# Minibinder design against a bacterial anti-sigma factor antagonist

The target is a bacterial anti-sigma factor antagonist.

Target sequence: MRFEIENKDDGVILHLEDKIIGDGATQLKNIFEELIDSGIRWIIIDLADVPLMDSSAIGSIIMAYLKIKERNGKLVLLYAQKSILDVLNITKLNTLFEIYDNMQTALKAIESISQNS

Starting binder sequence: MSEIELTEEEYKQLAKMFKKDKEFFKAYVKLLAEVADEENVEEIKEILKGLRKAFKEAGDEEGAELAKEYLEELD

Modelled complex:
């Protein structure tokens, strides 16, 4: 798994690339822990180049969502591909996560929490 | 909150996934508990009952026991 962190004022856009399985899922968990420990208030997870995730990767996203929500922050998904959407649909996580197919829309959703803090 | 309802086939698929990764199952249940309220807690219990049955049918005694424990915590 490859990644790039695009830092913003109070959050990050996390650009992920390649399938996230096995050791990649562990790497993703560690990335989330470091980002959340740094005190950011929101994460946009860019999945445009991620064709597949295993259950550990999805579990890591769940735990990151819960940790940031505990601090009144927000985690959203962007450009989720079909294989990932299929898992989100079967788990019904598609009804709980905010999933966007446009960067500007995701940024607007994040801006609302920055103004409400 | 939106309604969370799964088909029998979805329960079987989830139980298969959770059999391979109990940490994923635990994370999923934590999320369900976080979104729980007085209006949806019975739906969440039904999800756990459906998963418990699916775990038993898949021969996953650990998954079935975890589902039972989480059901008891929701009372």
């Amino acid at each position: 798994m490859r990644f790039e962190i695009e830092n913003k004022d109070d959050g990050v856009i996390l650009h992920l690339e390649d399938k996230i399985i096995g050791d990649g899922a562990t790497q993703l968990k560690n990335i989330f822990e470091e980002l959340i420990d740094s005190g950011i208030r929101w994460i946009i997870i860019d999945l445009a180049d991620v064709p597949l995730m295993d259950s550990s990767a999805i579990g890591s996203i769940i735990m990151a969502y819960l940790k940031i929500k505990e601090r009144n922050g927000k985690l959203v998904l962007l450009y989720a591909q079909k294989s990932i959407l299929d898992v989100l649909n079967i788990t019904k996580l598609n009804t709980l996560f905010e999933i966007y197919d446009n960067m500007q829309t995701a940024l607007k959703a994040i801006e609302s929490i920055s103004q409400n803090s | 909150m939106s309604e969370i309802e799964l088909t029998e086939e979805e329960y079987k698929q989830l139980a298969k996934m959770f059999k391979k990764d109990k940490e994923f199952f635990k994370a999923y249940v934590k999320l369900l508990a976080e979104v729980a309220d007085e209006e949806n807690v019975e739906e969440i219990k039904e999800i756990l009952k459906g998963l418990r049955k699916a775990f038993k049918e898949a021969g996953d005694e650990e998954g079935a026991e975890l589902a039972k424990e989480y059901l008891e915590e929701l009372d």

All structures and outcomes here come from computational prediction, and no binding was measured.

Trial 1. The mutations p.Leu6Phe, p.Leu14Ser, p.Phe24Tyr and p.Leu31Asn are together predicted to be severely damaging, leaving no reliable binding pose. In the starting design, Leu14 (helix 1) rests on target Ile90 and Thr91, and Leu31 (helix 2) on target Ile62, Tyr65, Leu93 and Leu96. Small polar replacements probably suit these largely hydrophobic surfaces poorly, though no single mutation can be blamed.

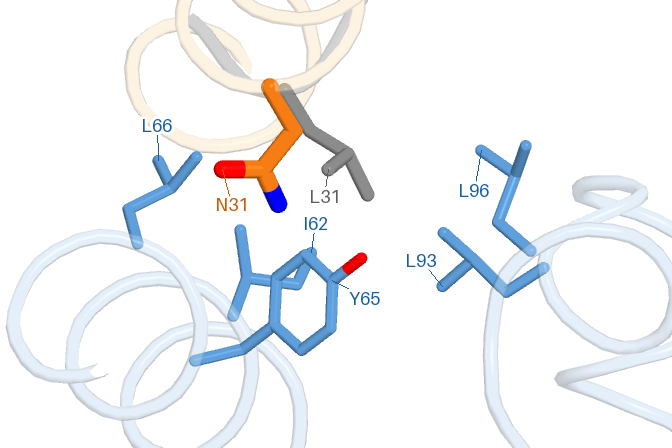
p.Leu31Asn, overlaid on the earlier pose near target Ile62, Tyr65, Leu93 and Leu96, with the old side chain gray, the new one orange and target residues blue. These views use one predicted model apiece and draw its polar contacts as dashes; the text follows the consensus of the predictions, so the two can differ.

Trial 2. p.Val35Lys is predicted to be tolerated, with no clear gain, and is not kept. The lysine, in helix 2, retains valine's contact with target Leu96 and adds packing and a hydrogen bond to target Tyr65. Nearby positive charge on target Lys69 and lost packing elsewhere may cancel the benefit.

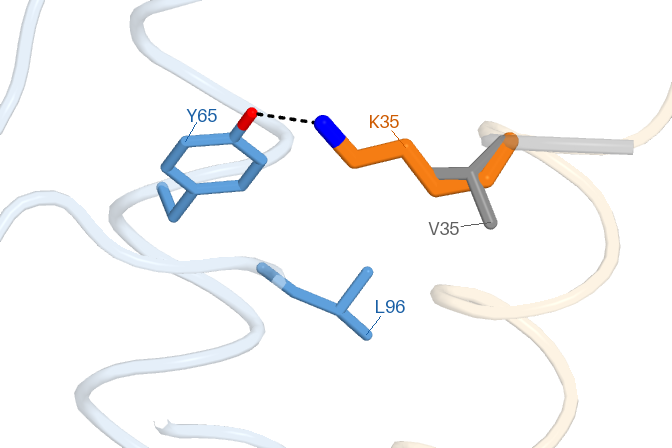
p.Val35Lys with target Tyr65 and Leu96.

Trial 3. With p.Ala27Leu, predicted stability is essentially unchanged, so the starting design stays. Alanine in helix 2 touches target Ile62 and Met63, and leucine also reaches Gly59. There seems to be room here, but extra hydrophobic bulk earns little.

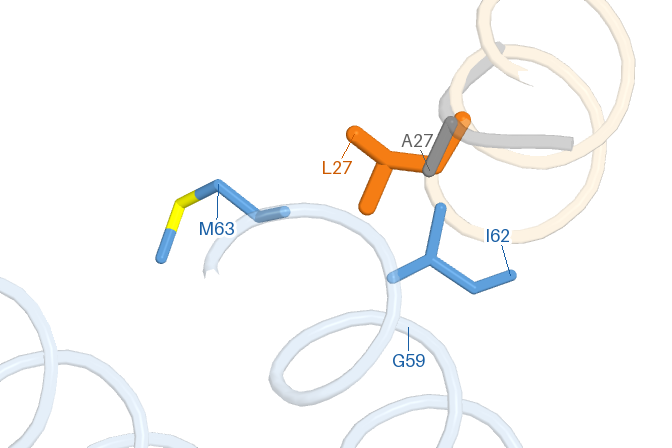
p.Ala27Leu with target Gly59, Ile62 and Met63.

Trial 4. p.Asp21Phe is predicted to destabilize the complex greatly. Asp21, in the loop before helix 2, hydrogen-bonds to target Ser55 and Ser56, including the Ser56 backbone. A phenyl ring cannot replace these bonds, which may explain why the model finds no dependable placement.

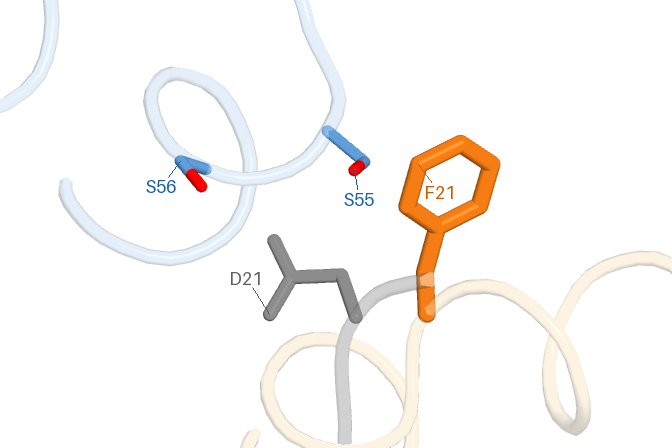
p.Asp21Phe with target Ser55 and Ser56.

Trial 5. The pair p.Ala27Lys and p.Glu34Tyr is predicted to be advantageous and becomes the best design so far. Lys27 lies against target Gly59 and Met63, whereas alanine met Ile62 and Met63. Tyr34, further along helix 2, keeps glutamate's contacts with target Leu66 and Lys69, and binder Leu31 now reaches Leu66 too. An aromatic ring plausibly covers leucine better than a carboxylate does, but either mutation could be responsible.

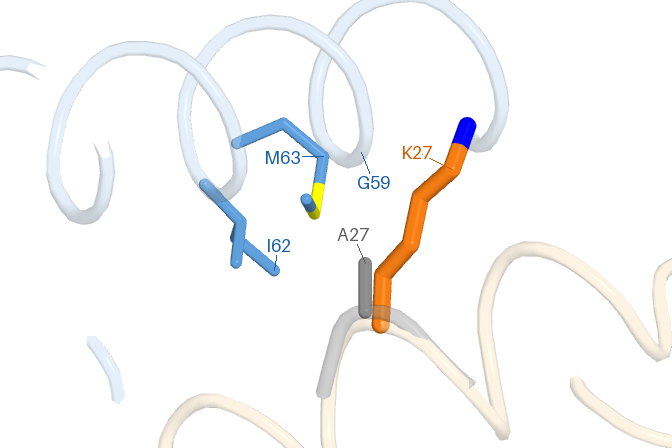
p.Ala27Lys with target Gly59, Ile62 and Met63.

Trial 6. p.Tyr28Leu is predicted to be highly damaging, and no convincing pose remains. Tyr28, in helix 2, packs against target Thr91 and Leu93 and hydrogen-bonds to the Thr91 backbone. Leucine is hydrophobic, but its shorter side chain has no hydrogen-bonding group, so it probably cannot fill both roles.

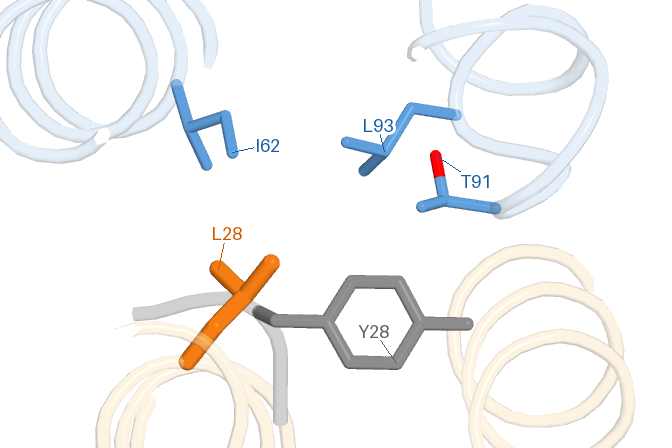
p.Tyr28Leu with target Ile62, Thr91 and Leu93.

Trial 7. Combining p.Glu10Gln with p.Phe24His is predicted to destabilize the complex severely, and the binder's placement becomes uncertain. Glu10, in helix 1, touches target Ile90, while Phe24, in helix 2, covers target Ser55, Ile58, Gly59 and Ile62. The smaller, more polar histidine ring is the likelier cause, although it is not tested alone.

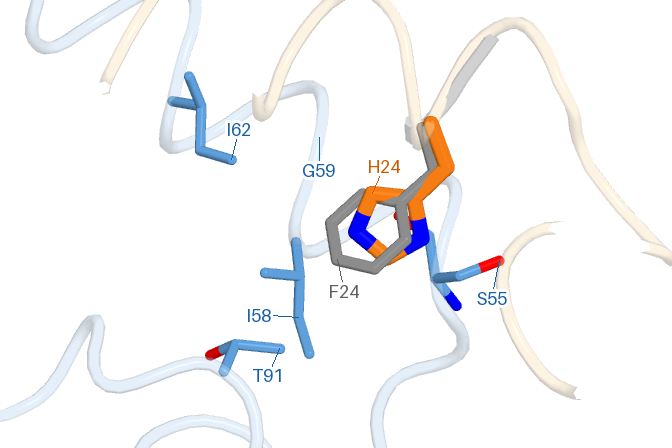
p.Phe24His, overlaid on the earlier pose near target Ser55, Ile58, Gly59 and Ile62.

Trial 8. For p.Glu5Val, p.Glu10Thr, p.Met17Leu and p.Lys27Arg, the prediction is strongly damaging, with no trustworthy pose. Binder Glu5 and Met17 only graze target Lys92 and Val87, respectively. Threonine shortens the side chain facing target Ile90, and arginine brings a broader charged tip toward target Gly59 and Met63. The contacts do not single out a cause.

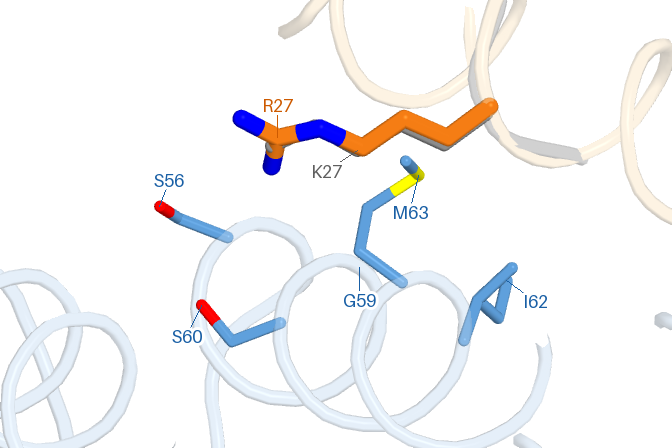
p.Lys27Arg, overlaid on the earlier pose near target Gly59, Ile62 and Met63.

Trial 9. Together, p.Ile4Met and p.Lys27Ala are predicted to be very damaging. In the N-terminal loop, Met4 only brushes target Lys92, against which isoleucine packed. Ala27 trades target Gly59 for Ile62, while binder Lys30 loses target Leu66 and binder Leu31 loses target Phe97. Removing the long lysine may loosen the seating of helix 2, though its effect is not isolated.

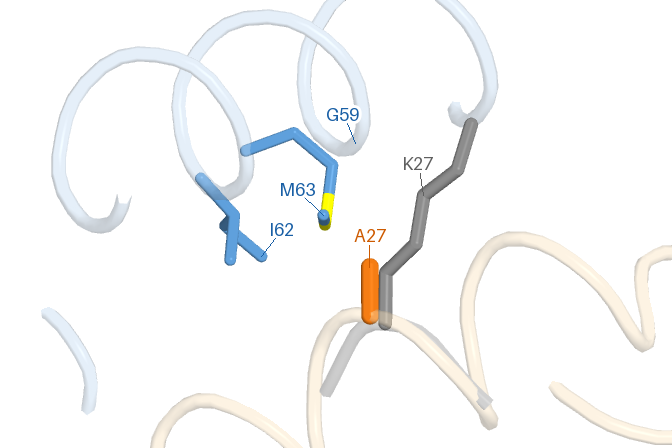
p.Lys27Ala with target Gly59, Ile62 and Met63.

Trial 10. p.Leu6Ala with p.Tyr28Met is predicted to destabilize the complex sharply, and the model cannot place the binder reliably. Alanine shortens the loop side chain resting on target Lys92. Methionine, like leucine at position 28, lacks both a ring and a donor for the target Thr91 backbone. Either loss could contribute.

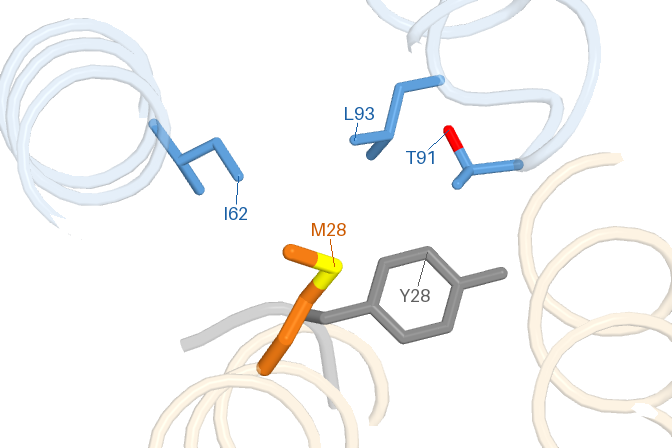
p.Tyr28Met with target Ile62, Thr91 and Leu93.

Trial 11. The mutations p.Gln13Glu and p.Lys30Tyr are predicted to be tolerated without clear benefit and are not carried forward. Glu13, in helix 1, makes less contact with target Ile90 than glutamine did. Tyr30, in helix 2, meets target Met63 and Leu66 just as lysine did, suggesting that either a hydrocarbon stem or a ring can cover them.

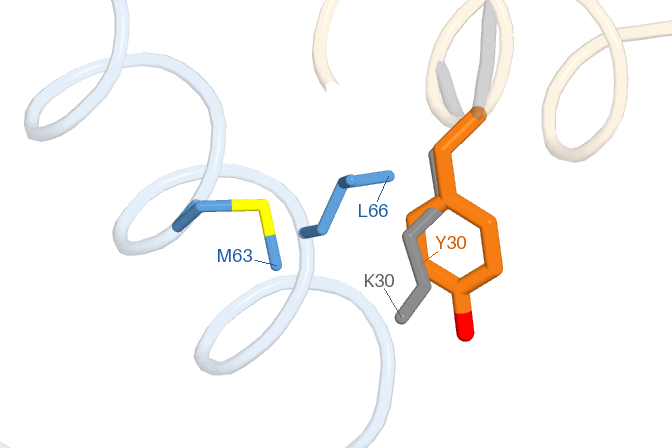
p.Lys30Tyr with target Met63 and Leu66.

Trial 12. p.Met1Tyr and p.Phe24Leu are jointly predicted to be severely damaging, yielding no credible pose. Binder Met1 has no persistent target contact, so suspicion falls on position 24. Leucine may be unable to match a flat ring lying over target Gly59 and the neighboring Ile58 and Ile62.

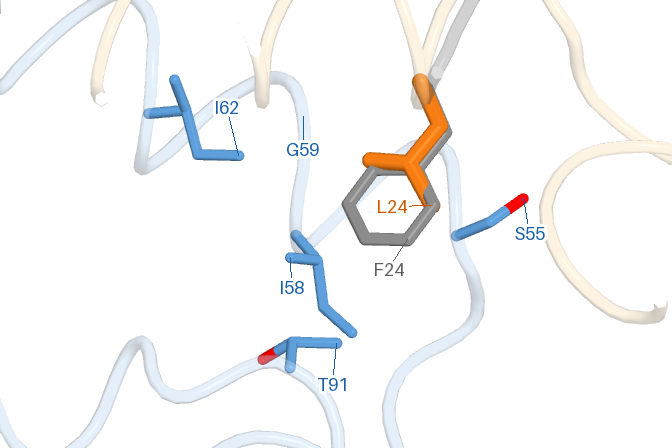
p.Phe24Leu with target Ser55, Ile58, Gly59 and Ile62.

Trial 13. p.Tyr28Asn is predicted to destabilize the complex heavily, and the pose is no longer well defined. Asparagine can donate a hydrogen bond, but is probably too short to reach the target Thr91 backbone and too polar to cover target Leu93.

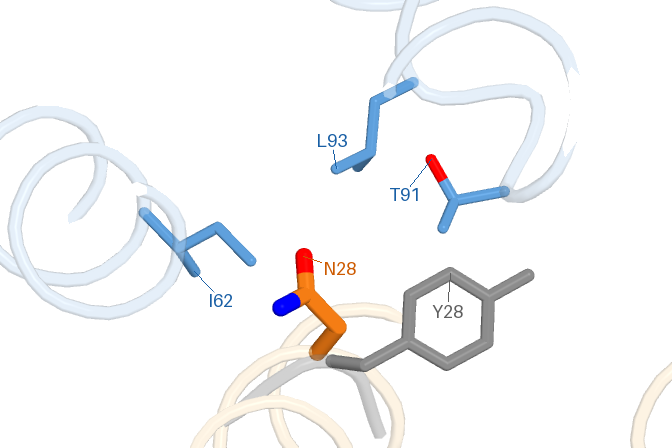
p.Tyr28Asn, overlaid on the earlier pose near target Ile62, Thr91 and Leu93.

Trial 14. The set p.Glu5Arg, p.Glu10Asp, p.Lys27Glu and p.Tyr34His is predicted to be highly damaging. Arg5 still only grazes target Lys92, and Asp10 loses target Ile90. Glu27 exchanges target Gly59 and Met63 for Ile62, His34 keeps target Leu66 but not Lys69, and binder Lys30 loses target Met63 and Leu66. This thinner packing probably outweighs a hydrogen bond gained between binder Asp21 and target Ser56.

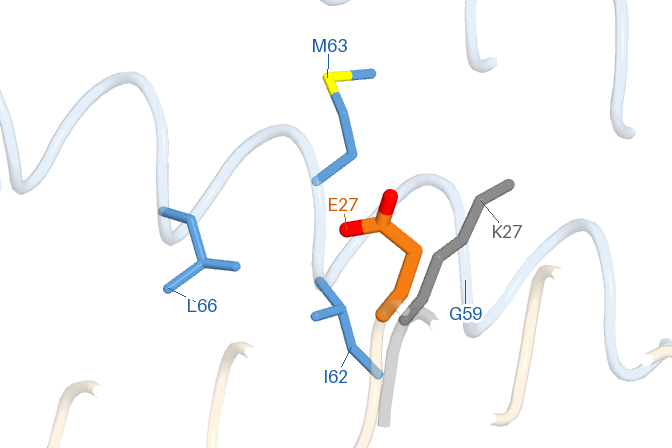
p.Lys27Glu with target Gly59, Ile62, Met63 and Leu66.

Trial 15. p.Tyr28Trp is predicted to stabilize the complex, giving a new best design so far. Tryptophan preserves the hydrogen bond to the target Thr91 backbone and the packing on target Leu93. Binder Met17 takes up packing against Thr91 as position 28 gives it up, and binder Glu10 leaves target Ile90. Given the results with leucine, methionine and asparagine, this site appears to favor a large aromatic ring carrying a donor.

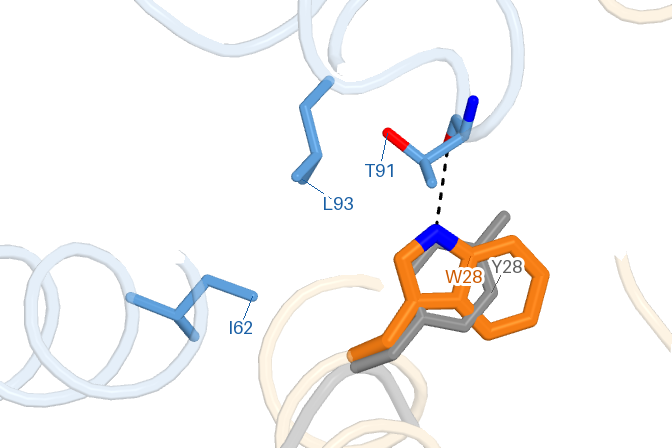
p.Tyr28Trp with target Ile62, Thr91 and Leu93.

Trial 16. Adding p.Ile4Met and p.Val35Lys is predicted to be advantageous, and both join the best design so far. Ile4 has by now lost steady contact with the target, whereas Met4 packs against target Lys92. Lys35 keeps valine's contact with target Leu96 and again hydrogen-bonds to target Tyr65, which binder Tyr34 now also touches. Neither mutation brought a gain in its earlier trial, so their value probably depends on the surrounding residues.

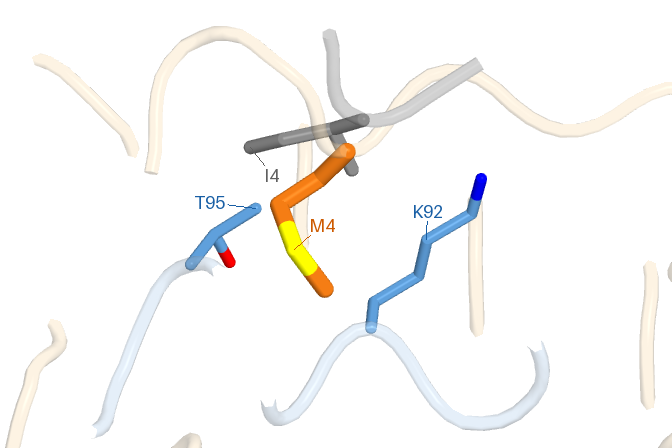
p.Ile4Met with target Lys92 and Thr95.

Trial 17. The mutations p.Ser2Pro, p.Leu6Phe, p.Glu10Gln and p.Asp37Gly are predicted to stabilize the complex further and are all kept. Loop positions 2 and 37 make no lasting target contact before or after. Phe6 extends leucine's packing from target Lys92 to Thr91, while Gln10 gives up a salt bridge that Glu10 had formed with Lys92. Binder Met17 gains target Val87 and Ile90, and binder Lys27 gains target Ile62. Broader packing may outweigh the lost charge pair, though credit cannot be assigned to one mutation.

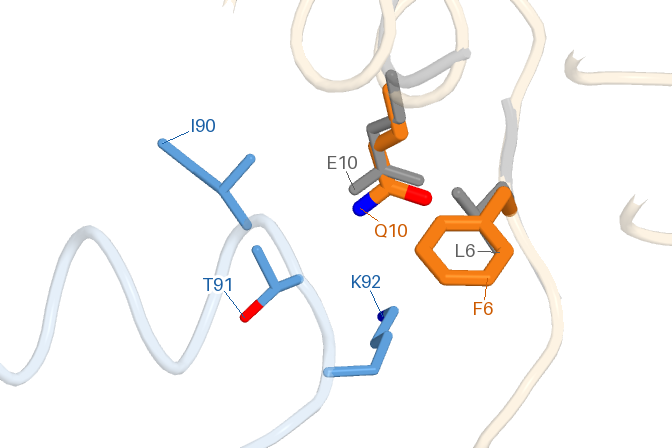
p.Leu6Phe and p.Glu10Gln with target Ile90, Thr91 and Lys92.

The design from trial 17 is the best overall, with a confidently modelled interface, and is predicted to form a far more stable complex than the starting design.

Final binder sequence: MPEMEFTEEQYKQLAKMFKKDKEFFKKWVKLLAYKAGEENVEEIKEILKGLRKAFKEAGDEEGAELAKEYLEELD

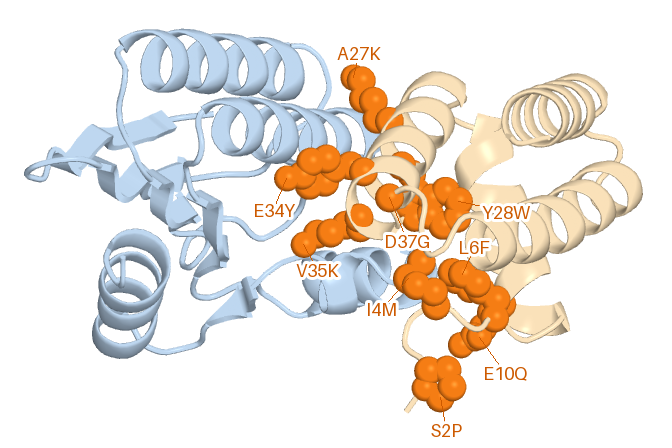
The final complex, with the target pale blue, the binder pale orange and side chains that differ from the start as orange spheres.

Against this target, the predictions favor a hydrophobic core on binder helix 2. Phe24 covers target Ile58, Gly59 and Ile62, and Leu31 sits among target Ile62, Tyr65, Leu66, Leu96 and Phe97. Position 28 does best with an aromatic donor for the target Thr91 backbone, tryptophan ahead of tyrosine. On the flank, binder Leu14 and Met17 supply nonpolar cover for the target's Val87, Ile90 and Thr91 patch, and binder Met4 and Phe6 rest on target Lys92.

At the edges, the predictions favor a small hydrogen-bonding residue, Asp21, beside target Ser55. They also favor long or aromatic side chains (binder Lys27, Tyr34 and Lys35) along target Met63, Tyr65 and Leu66, although these improved the design only in combinations. The clearest changes to avoid are a bulky hydrophobe at binder position 21 and a non-aromatic residue at 28. Replacing Phe24 or Lys27, or making Leu14 or Leu31 polar, also looks unfavorable, but that evidence comes from trials with several mutations.